# Building a minibinder against a Rho-binding antiterminator, one substitution at a time

The target is the Rho-binding antiterminator from *Catenovulum maritimum*.

Target sequence: MHDYFEIICMRLSHVTVTLDDGKQHSGIAQNIVKLDNNEHLVLLENNKILNIPLNKTETLEANNNPIPKHNFKVIFN

Starting minibinder, the first reference: NSEEEKKDKAMLSILDKIISQAEKAIEGADKLSKKARKALNQAYQIASNIRDDLKQGLLEKKDKATYMRIVKRQKQIFIKALNQ

Predicted complex (target, then binder):
Amino acid sequence: MHDYFEIICMRLSHVTVTLDDGKQHSGIAQNIVKLDNNEHLVLLENNKILNIPLNKTETLEANNNPIPKHNFKVIFN
Amino acid sequence: NSEEEKKDKAMLSILDKIISQAEKAIEGADKLSKKARKALNQAYQIASNIRDDLKQGLLEKKDKATYMRIVKRQKQIFIKALNQ
């Protein structure tokens, strides 16, 4: 799980994440930060920063990135 | 240059080993547990993806230590999966 998030942040990939409550967020991956002892993806969505908990993420999709092999979909459970 | 080449060669060596061994193990995947097959496929996909970027010169210098840590973790995951 964690390795995919590190890769998209190093690439600054456009991603869509789906949370365990069904909510979706799309934007540019920025970094991983630790908040309240839990890792979060820092996502730039519509010029706003969003912190998405890794442990609540069900699906990570890298999409619409210029290098085709940088686009992928992974389901974590 | 020479230091970066040594880092690249070390990473490529690990990646080539993961990919070669994963291709062999996929041929016998029916003998592996479902959990082991999932871990093997993950390691193969990540290693292949990183190797492609490395060969194309797409890995930035500032990120290479992180990529190496990821590659070593995939090797550990891969070895554990084969022993189950």
């Amino acid at each position: 799980m964690h390795d995919y998030f590190e890769i998209i942040c190093m690439r600054l990939s456009h991603v869509t994440v789906t949370l365990d409550d069904g909510k979706q967020h799309s934007g540019i991956a920025q970094n991983i930060v630790k908040l309240d002892n839990n890792e979060h993806l820092v996502l730039l969505e519509n010029n706003k920063i969003l912190n998405i908990p890794l442990n609540k993420t069900e699906t990570l999709e890298a999409n619409n990135n210029p290098i085709p092999k940088h686009n992928f979909k992974v389901i974590f459970n | 240059n020479s230091e970066e080449e040594k880092k690249d060669k070390a990473m490529l060596s690990i990646l080539d080993k993961i990919i070669s061994q994963a291709e062999k193990a996929i041929e016998g995947a029916d003998k592996l547990s479902k959990k082991a097959r999932k871990a093997l496929n993950q390691a193969y996909q990540i290693a292949s993806n990183i190797r492609d970027d490395l060969k194309q010169g797409l890995l930035e210098k500032k990120d290479k230590a992180t990529y190496m840590r990821i590659v070593k973790r995939q090797k550990q995951i891969f070895i554990k999966a084969l022993n189950q």

Every structure and every verdict below is a computer prediction of interface quality, and no experiment stands behind any of them.

## 1. D52N

Asp52 sits on the binder's helix 2. In the reference, it packs against the target's Lys69 and forms a salt bridge with it. The substitution to asparagine keeps nearly the same size but removes the negative charge.

The variant is expected to be a far weaker binder, and the reference stays as it is. The model does not settle on a reliable placement for Asn52, so there are no new contacts to read. A likely reason is that a neutral side chain cannot form a salt bridge with the positive Lys69.

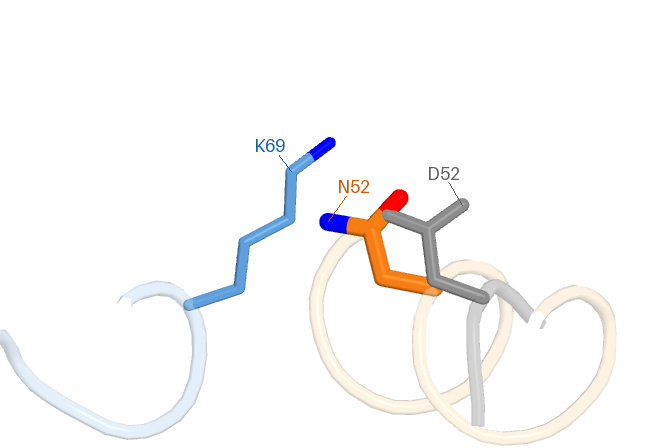
Close-up of D52N beside the target's Lys69, with the old side chain gray, the new one orange and the target's residue blue. Here and below, any dashes link polar atoms that lie close in one sampled model; the discussion ignores those that don't recur across predictions.

## 2. I70L

Ile70 lies on helix 3 of the binder, where it packs against Asp3 and Glu6 of the target. Leucine has the same number of atoms and is just as greasy, but it branches at a different point.

This substitution scores far below the reference, which is kept. The predicted complex is too uncertain to show where Leu70 would go. Since size and polarity hardly change, the difference in shape may matter, but the contacts do not settle the question.

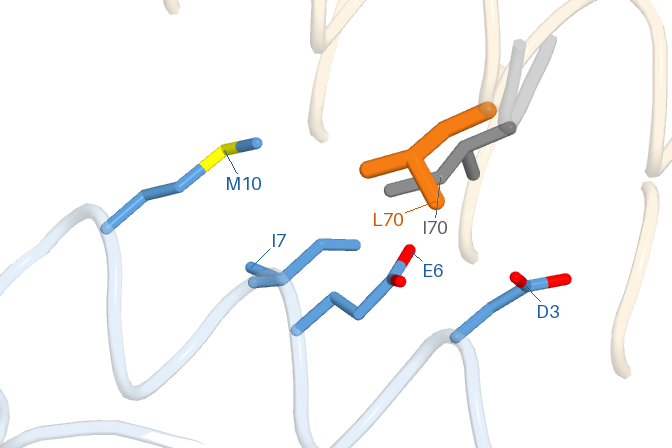
Close-up of I70L with the target's Asp3, Glu6, Ile7 and Met10.

## 3. D53Y with R69Y

Two charged binder residues become tyrosine together. Asp53, on helix 2, forms a salt bridge with the target's Arg11 and also hydrogen-bonds to and packs on His70. Arg69, on helix 3, forms a salt bridge with the target's Glu6.

The pair is predicted to destabilize the complex severely, so neither substitution is carried forward. No dependable contacts emerge for either tyrosine. Tyrosine is normally uncharged, so both salt bridges would be lost, which plausibly contributes. The variant cannot show which substitution does more harm.

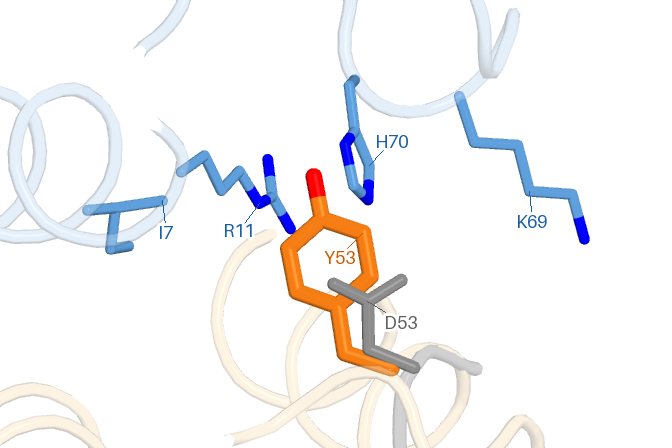
Close-up of D53Y laid onto the earlier design's pose, with the target's Ile7, Arg11, Lys69 and His70.

## 4. T66R

Thr66 is on helix 3 and packs against the target's Met10. Arginine is much longer and brings a positive charge.

Here the predicted effect is positive, and the variant becomes the new reference. Arg66 still packs on Met10. Elsewhere, the binder's Gln45 now packs on the target's Tyr4, while the salt bridge from the binder's Arg69 to Glu6 disappears. Arginine's longer chain may simply offer Met10 more surface, though the contact changes are mixed and explain the gain only in part.

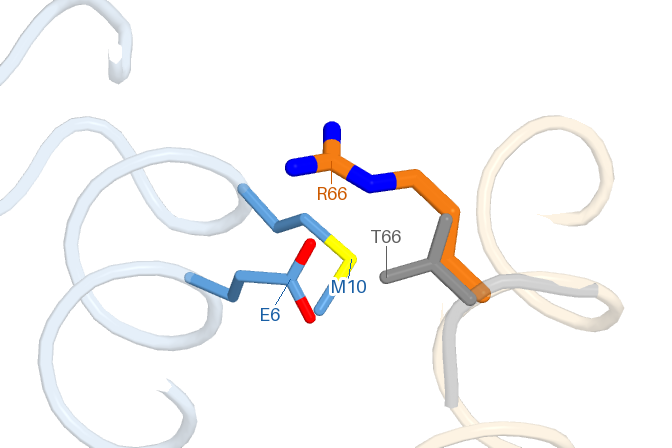
Close-up of T66R with the target's Glu6 and Met10.

## 5. Y67D

Next to Arg66 on helix 3 is Tyr67, whose side chain also packs against the target's Met10. Aspartate replaces this large aromatic ring with a short, negatively charged group.

The model expects a large loss of affinity, and the reference is unchanged. Asp67 has no trustworthy position in the prediction. A small charged side chain is a poor partner for greasy Met10, which probably accounts for at least some of the loss.

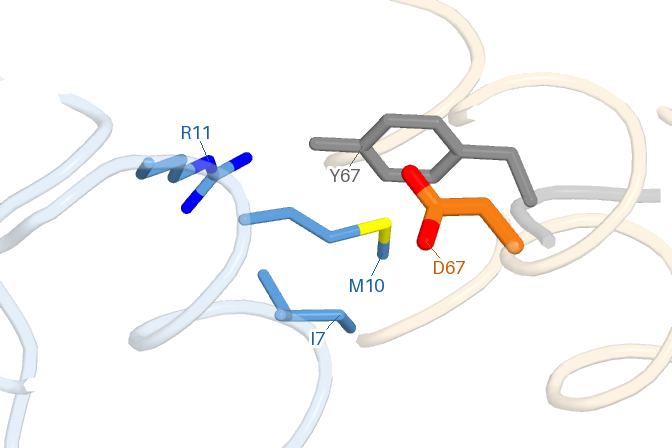
Close-up of Y67D laid onto the earlier design's pose, with the target's Ile7, Met10 and Arg11.

## 6. K38G with Q42Y

Both substitutions fall on helix 2. In the reference, the side chain of Lys38 hydrogen-bonds to the backbone of the target's Phe76 and Asn77, and Gln42 packs on the target's Tyr4. Glycine removes the first side chain altogether; tyrosine makes the second larger and aromatic.

Together they score far below the reference, which is retained. The modelled interface is too unsure to give contacts for either residue. Glycine has no side chain with which to replace lysine's hydrogen bonds, a plausible part of the problem, but the effect of Q42Y cannot be separated from it.

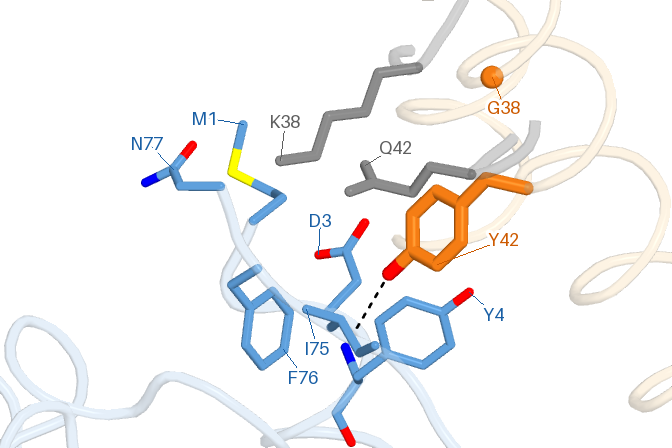
Close-up of K38G and Q42Y with the target's Met1, Asp3, Tyr4, Ile75, Phe76 and Asn77.

## 7. D53E

Asp53 of helix 2 is changed again, this time alone. It still holds its salt bridge with the target's Arg11 and its hydrogen bond and packing with His70. Glutamate keeps the negative charge on a slightly longer side chain.

Even so, the variant is predicted to be a much weaker binder, and aspartate stays in the reference. Glu53 cannot be placed with any confidence. With the charge preserved, the extra length is the likeliest culprit.

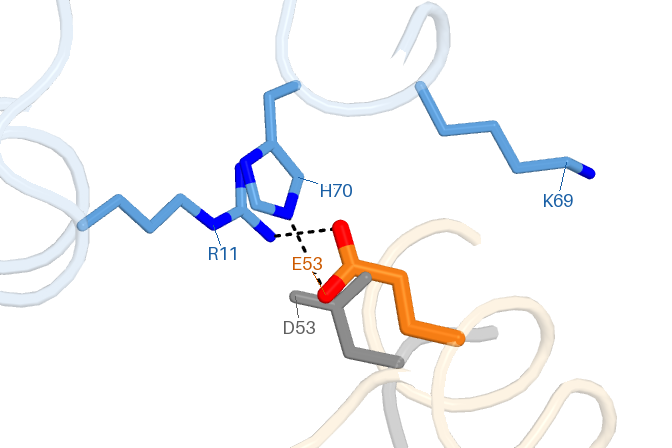
Close-up of D53E with the target's Arg11, Lys69 and His70.

## 8. Q45I

Gln45, on helix 2, both hydrogen-bonds to and packs on the target's Tyr4. Isoleucine is greasy and has no polar group on its side chain.

The predicted effect is negative, plainly though not drastically, and the substitution is not kept. Ile45 makes only slight contact with Tyr4. Two other binder side chains also lose hydrogen bonds to the target's backbone: Lys38 to Asn77, and Asn49 to Lys69. The loss fits the fact that isoleucine's side chain cannot hydrogen-bond to Tyr4.

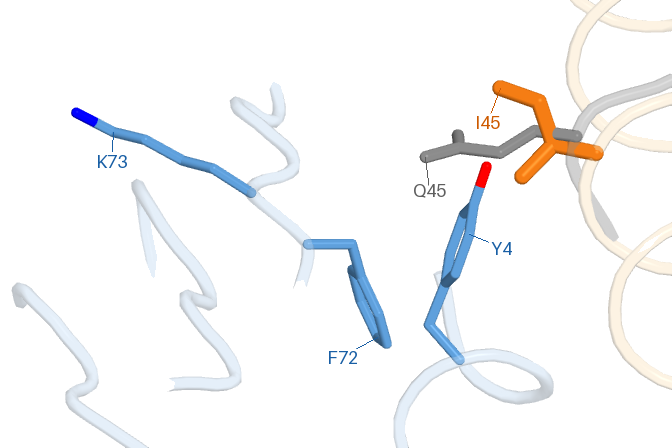
Close-up of Q45I with the target's Tyr4, Phe72 and Lys73.

## 9. I50L

Ile50 is on helix 2 and makes only marginal contact with the target's Ile7. Leucine is an equally greasy replacement with a different branching pattern.

The complex is predicted to be strongly destabilized, and the reference keeps isoleucine. Leu50 gets no reliable placement. So slight a contact in the reference does not explain so large a drop; a sensitivity to side-chain shape is possible, but unproven.

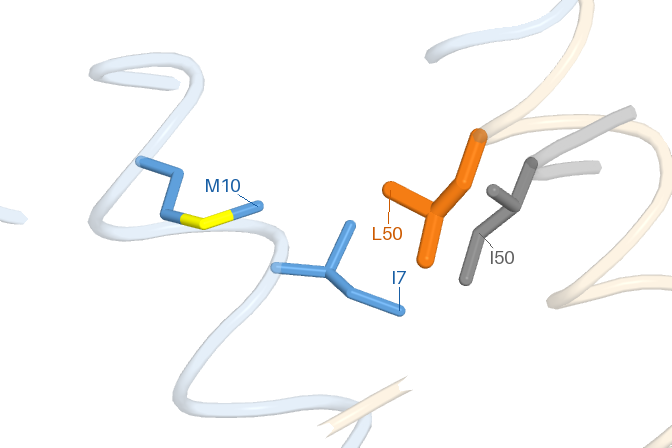
Close-up of I50L with the target's Ile7 and Met10.

## 10. D53N

Asp53 on helix 2 now becomes asparagine, which is close to it in size but neutral. The contacts at stake are again the salt bridge with the target's Arg11 and the hydrogen bond and packing with His70.

This variant, too, is expected to bind far more weakly, and it is set aside. The prediction offers no firm contacts for Asn53. Loss of the negative charge facing Arg11 is the probable reason. Read beside D53E, it suggests that charge and length both count here.

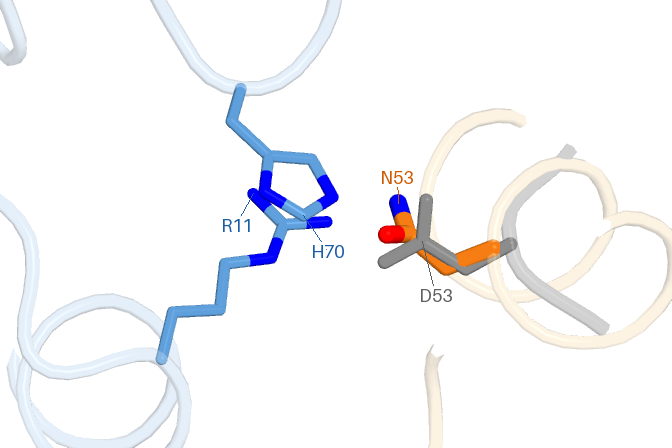
Close-up of D53N laid onto the earlier design's pose, with the target's Arg11 and His70.

## 11. I46V with D63E

Ile46, on helix 2, packs against the target's Tyr4 and Ile7. Asp63, on helix 3, packs against the target's Met10. Valine shortens the first side chain slightly, and glutamate lengthens the second without changing its charge.

The double variant ranks far below the reference and is not adopted. Neither new residue has a contact pattern that can be relied on. Valine offers a little less greasy surface to Tyr4 and Ile7, which may hurt, but the two substitutions cannot be told apart.

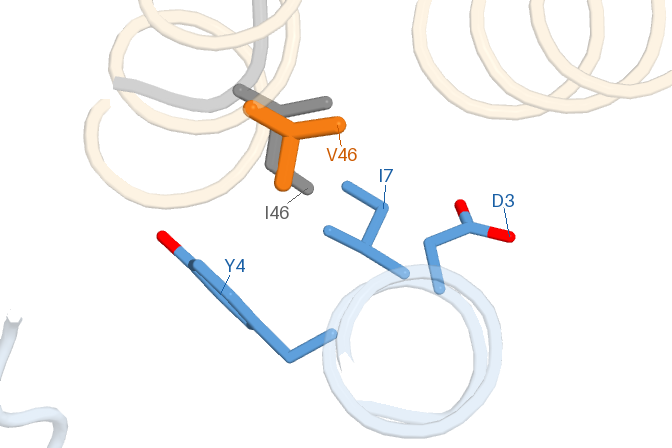
Close-up of I46V with the target's Asp3, Tyr4 and Ile7.

## 12. I50F

Ile50 of helix 2, with its faint contact to the target's Ile7, is replaced by phenylalanine, a bulkier aromatic residue.

A large drop in affinity is expected, and isoleucine remains. The model finds no convincing position for Phe50. The added bulk may not fit, although the contacts give no direct evidence of a clash.

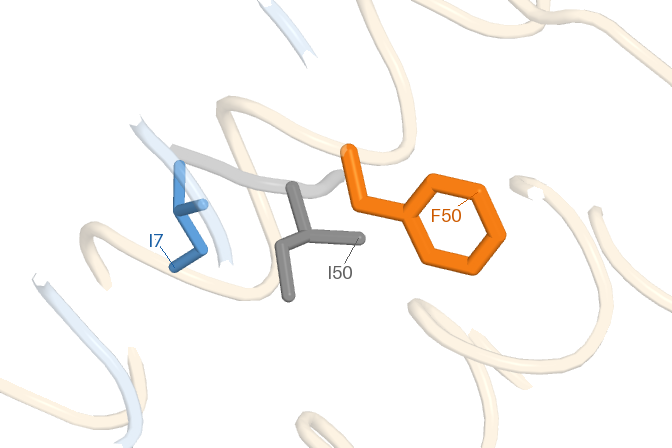
Close-up of I50F with the target's Ile7.

## 13. I46H with R66H

Two histidines enter together. On helix 2, Ile46 packs on the target's Tyr4 and Ile7; on helix 3, Arg66, carried forward from the T66R variant, packs on Met10.

The pair scores far below the reference, which stands. Yet the contacts look busy: His46 packs on Asp3, Tyr4 and Ile7, while His66 packs on Glu6 and Met10 and hydrogen-bonds to Glu6. Binder Asp53 gains a salt bridge with Lys69, and Gln74 packs on Asp3. Against this, Lys38 and Asn49 lose their hydrogen bonds to the backbone of Asn77 and Lys69, and Gln45 no longer packs on Tyr4. A polar ring in place of greasy Ile46 may cost something, but the contacts do not account for the size of the drop.

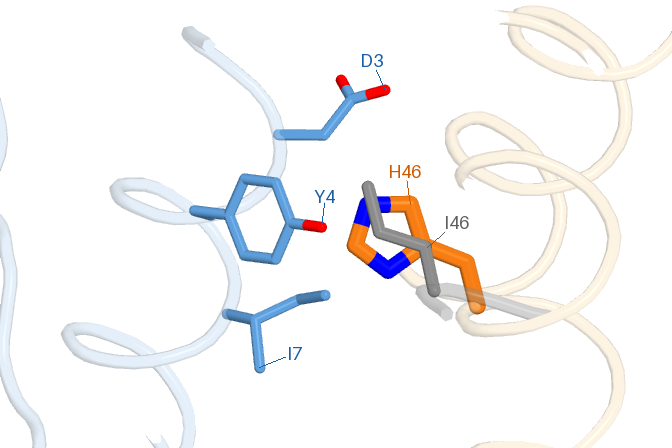
Close-up of I46H with the target's Asp3, Tyr4 and Ile7.

## 14. I70T

Ile70, on helix 3, packs on the target's Asp3 in the current reference. Threonine is smaller and carries a polar hydroxyl group.

The variant is predicted to be a far weaker binder, so Ile70 is retained. Thr70 does pack on Asp3 and Ile7, but Gln45 loses both its hydrogen bond to and its packing on Tyr4, and Lys38 loses its hydrogen bond to the backbone of Asn77. The reduced greasy surface is a reasonable suspect.

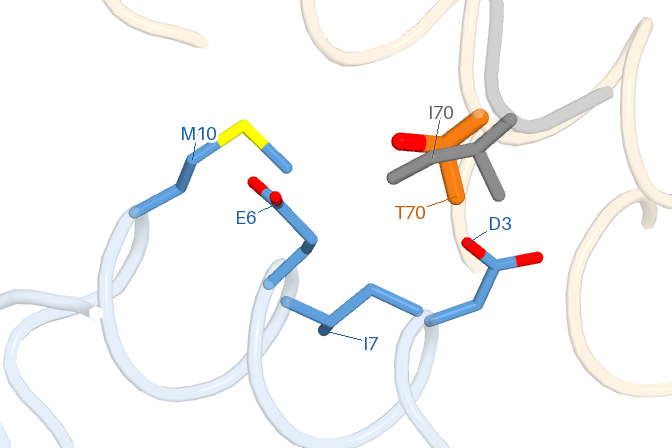
Close-up of I70T with the target's Asp3, Glu6, Ile7 and Met10.

## 15. Q56E with F78L

Gln56, near the end of helix 2, and Phe78, on helix 3, both lack steady contact with the target in the reference. Glutamate adds a negative charge at the first position; leucine swaps an aromatic side chain for a smaller greasy one at the second.

This pair is expected to enhance affinity, and both substitutions enter the new reference. Glu56 forms a salt bridge with the target's Lys69, whereas Leu78 still touches nothing steadily. The new pairing of opposite charges is a natural explanation, but F78L was never tested separately and may contribute.

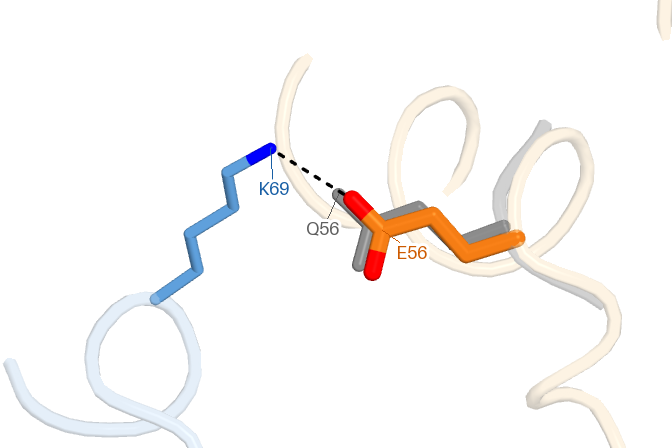
Close-up of Q56E with the target's Lys69.

## 16. N49M

Asn49, on helix 2, hydrogen-bonds to the target's Arg11 and to the backbone of Lys69. Methionine gives up that polar group for a longer, greasy side chain.

The variant scores above the reference and replaces it. Met49 packs on the target's Tyr4, Arg11 and Phe72, and the binder's Ile50 now packs on Ile7. In exchange, Asp52 loses its packing and salt bridge with Lys69. The gain probably reflects greasy contact with the aromatic Tyr4 and Phe72 outweighing the lost polar contacts.

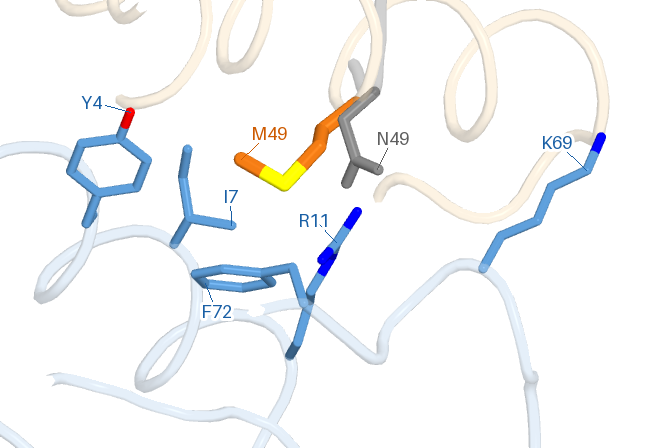
Close-up of N49M with the target's Tyr4, Ile7, Arg11, Lys69 and Phe72.

## 17. R73K

Arg73, on helix 3, packs on the target's Asp3 and forms a salt bridge with it. Lysine keeps the positive charge on a different head group.

The predicted binding is essentially level with the reference, which is left unchanged. Lys73 makes the same packing contact and the same salt bridge, so it seems that a long, positive side chain is enough here.

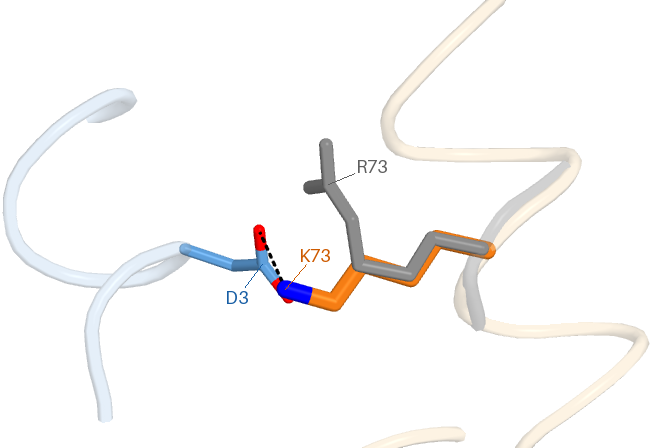
Close-up of R73K with the target's Asp3.

## The resulting design

The overall best is the N49M variant, which also carries T66R, Q56E and F78L. It is predicted to be a far stronger binder than the starting design.

Final sequence: NSEEEKKDKAMLSILDKIISQAEKAIEGADKLSKKARKALNQAYQIASMIRDDLKEGLLEKKDKARYMRIVKRQKQILIKALNQ

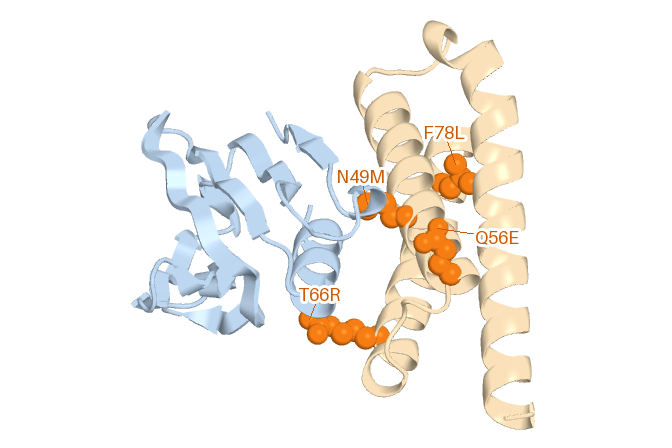
The whole final complex, with the target pale blue, the binder pale orange, and the side chains that differ from the start shown as orange spheres.

## What this target wants from a binder

The predictions favor a binder whose helices 2 and 3 match a mixed surface of greasy and charged patches. On helix 2, position 49 does best with a greasy methionine against the target's Tyr4 and Phe72. Ile46 and Ile50 work alongside it. Both alternatives tried at position 50, leucine and phenylalanine, fare far worse; replacements at 46 were tried only in pairs, so that lesson is less certain. Gln45 is worth keeping for its hydrogen bond to Tyr4.

The target's basic residues call for acidic partners. Position 53 favors aspartate specifically, facing Arg11 and His70: neither the longer glutamate nor the neutral asparagine substitutes for it. Lys69 is met by Glu56 in the final design. Asp52 filled that role at the start, where neutralizing it was costly, but it no longer touches Lys69 once Met49 is present, and its value there is untested.

On helix 3, the target's acidic residues favor positive partners. Arg73 pairs with Asp3, and lysine serves about equally well. Arg66 improves on threonine, and in the final model it packs on Met10 and forms a salt bridge with Glu6. Tyr67 should stay large and aromatic against Met10, rather than small and charged. Ile70 tolerates neither leucine nor threonine, even though its visible contacts do not fully say why.

What to avoid, then, is losing charge opposite Arg11, placing a small acidic group against Met10, and assuming that a similar side chain is a safe one. Contact lists deserve caution too: the paired histidines make plenty of contacts and still rank far lower.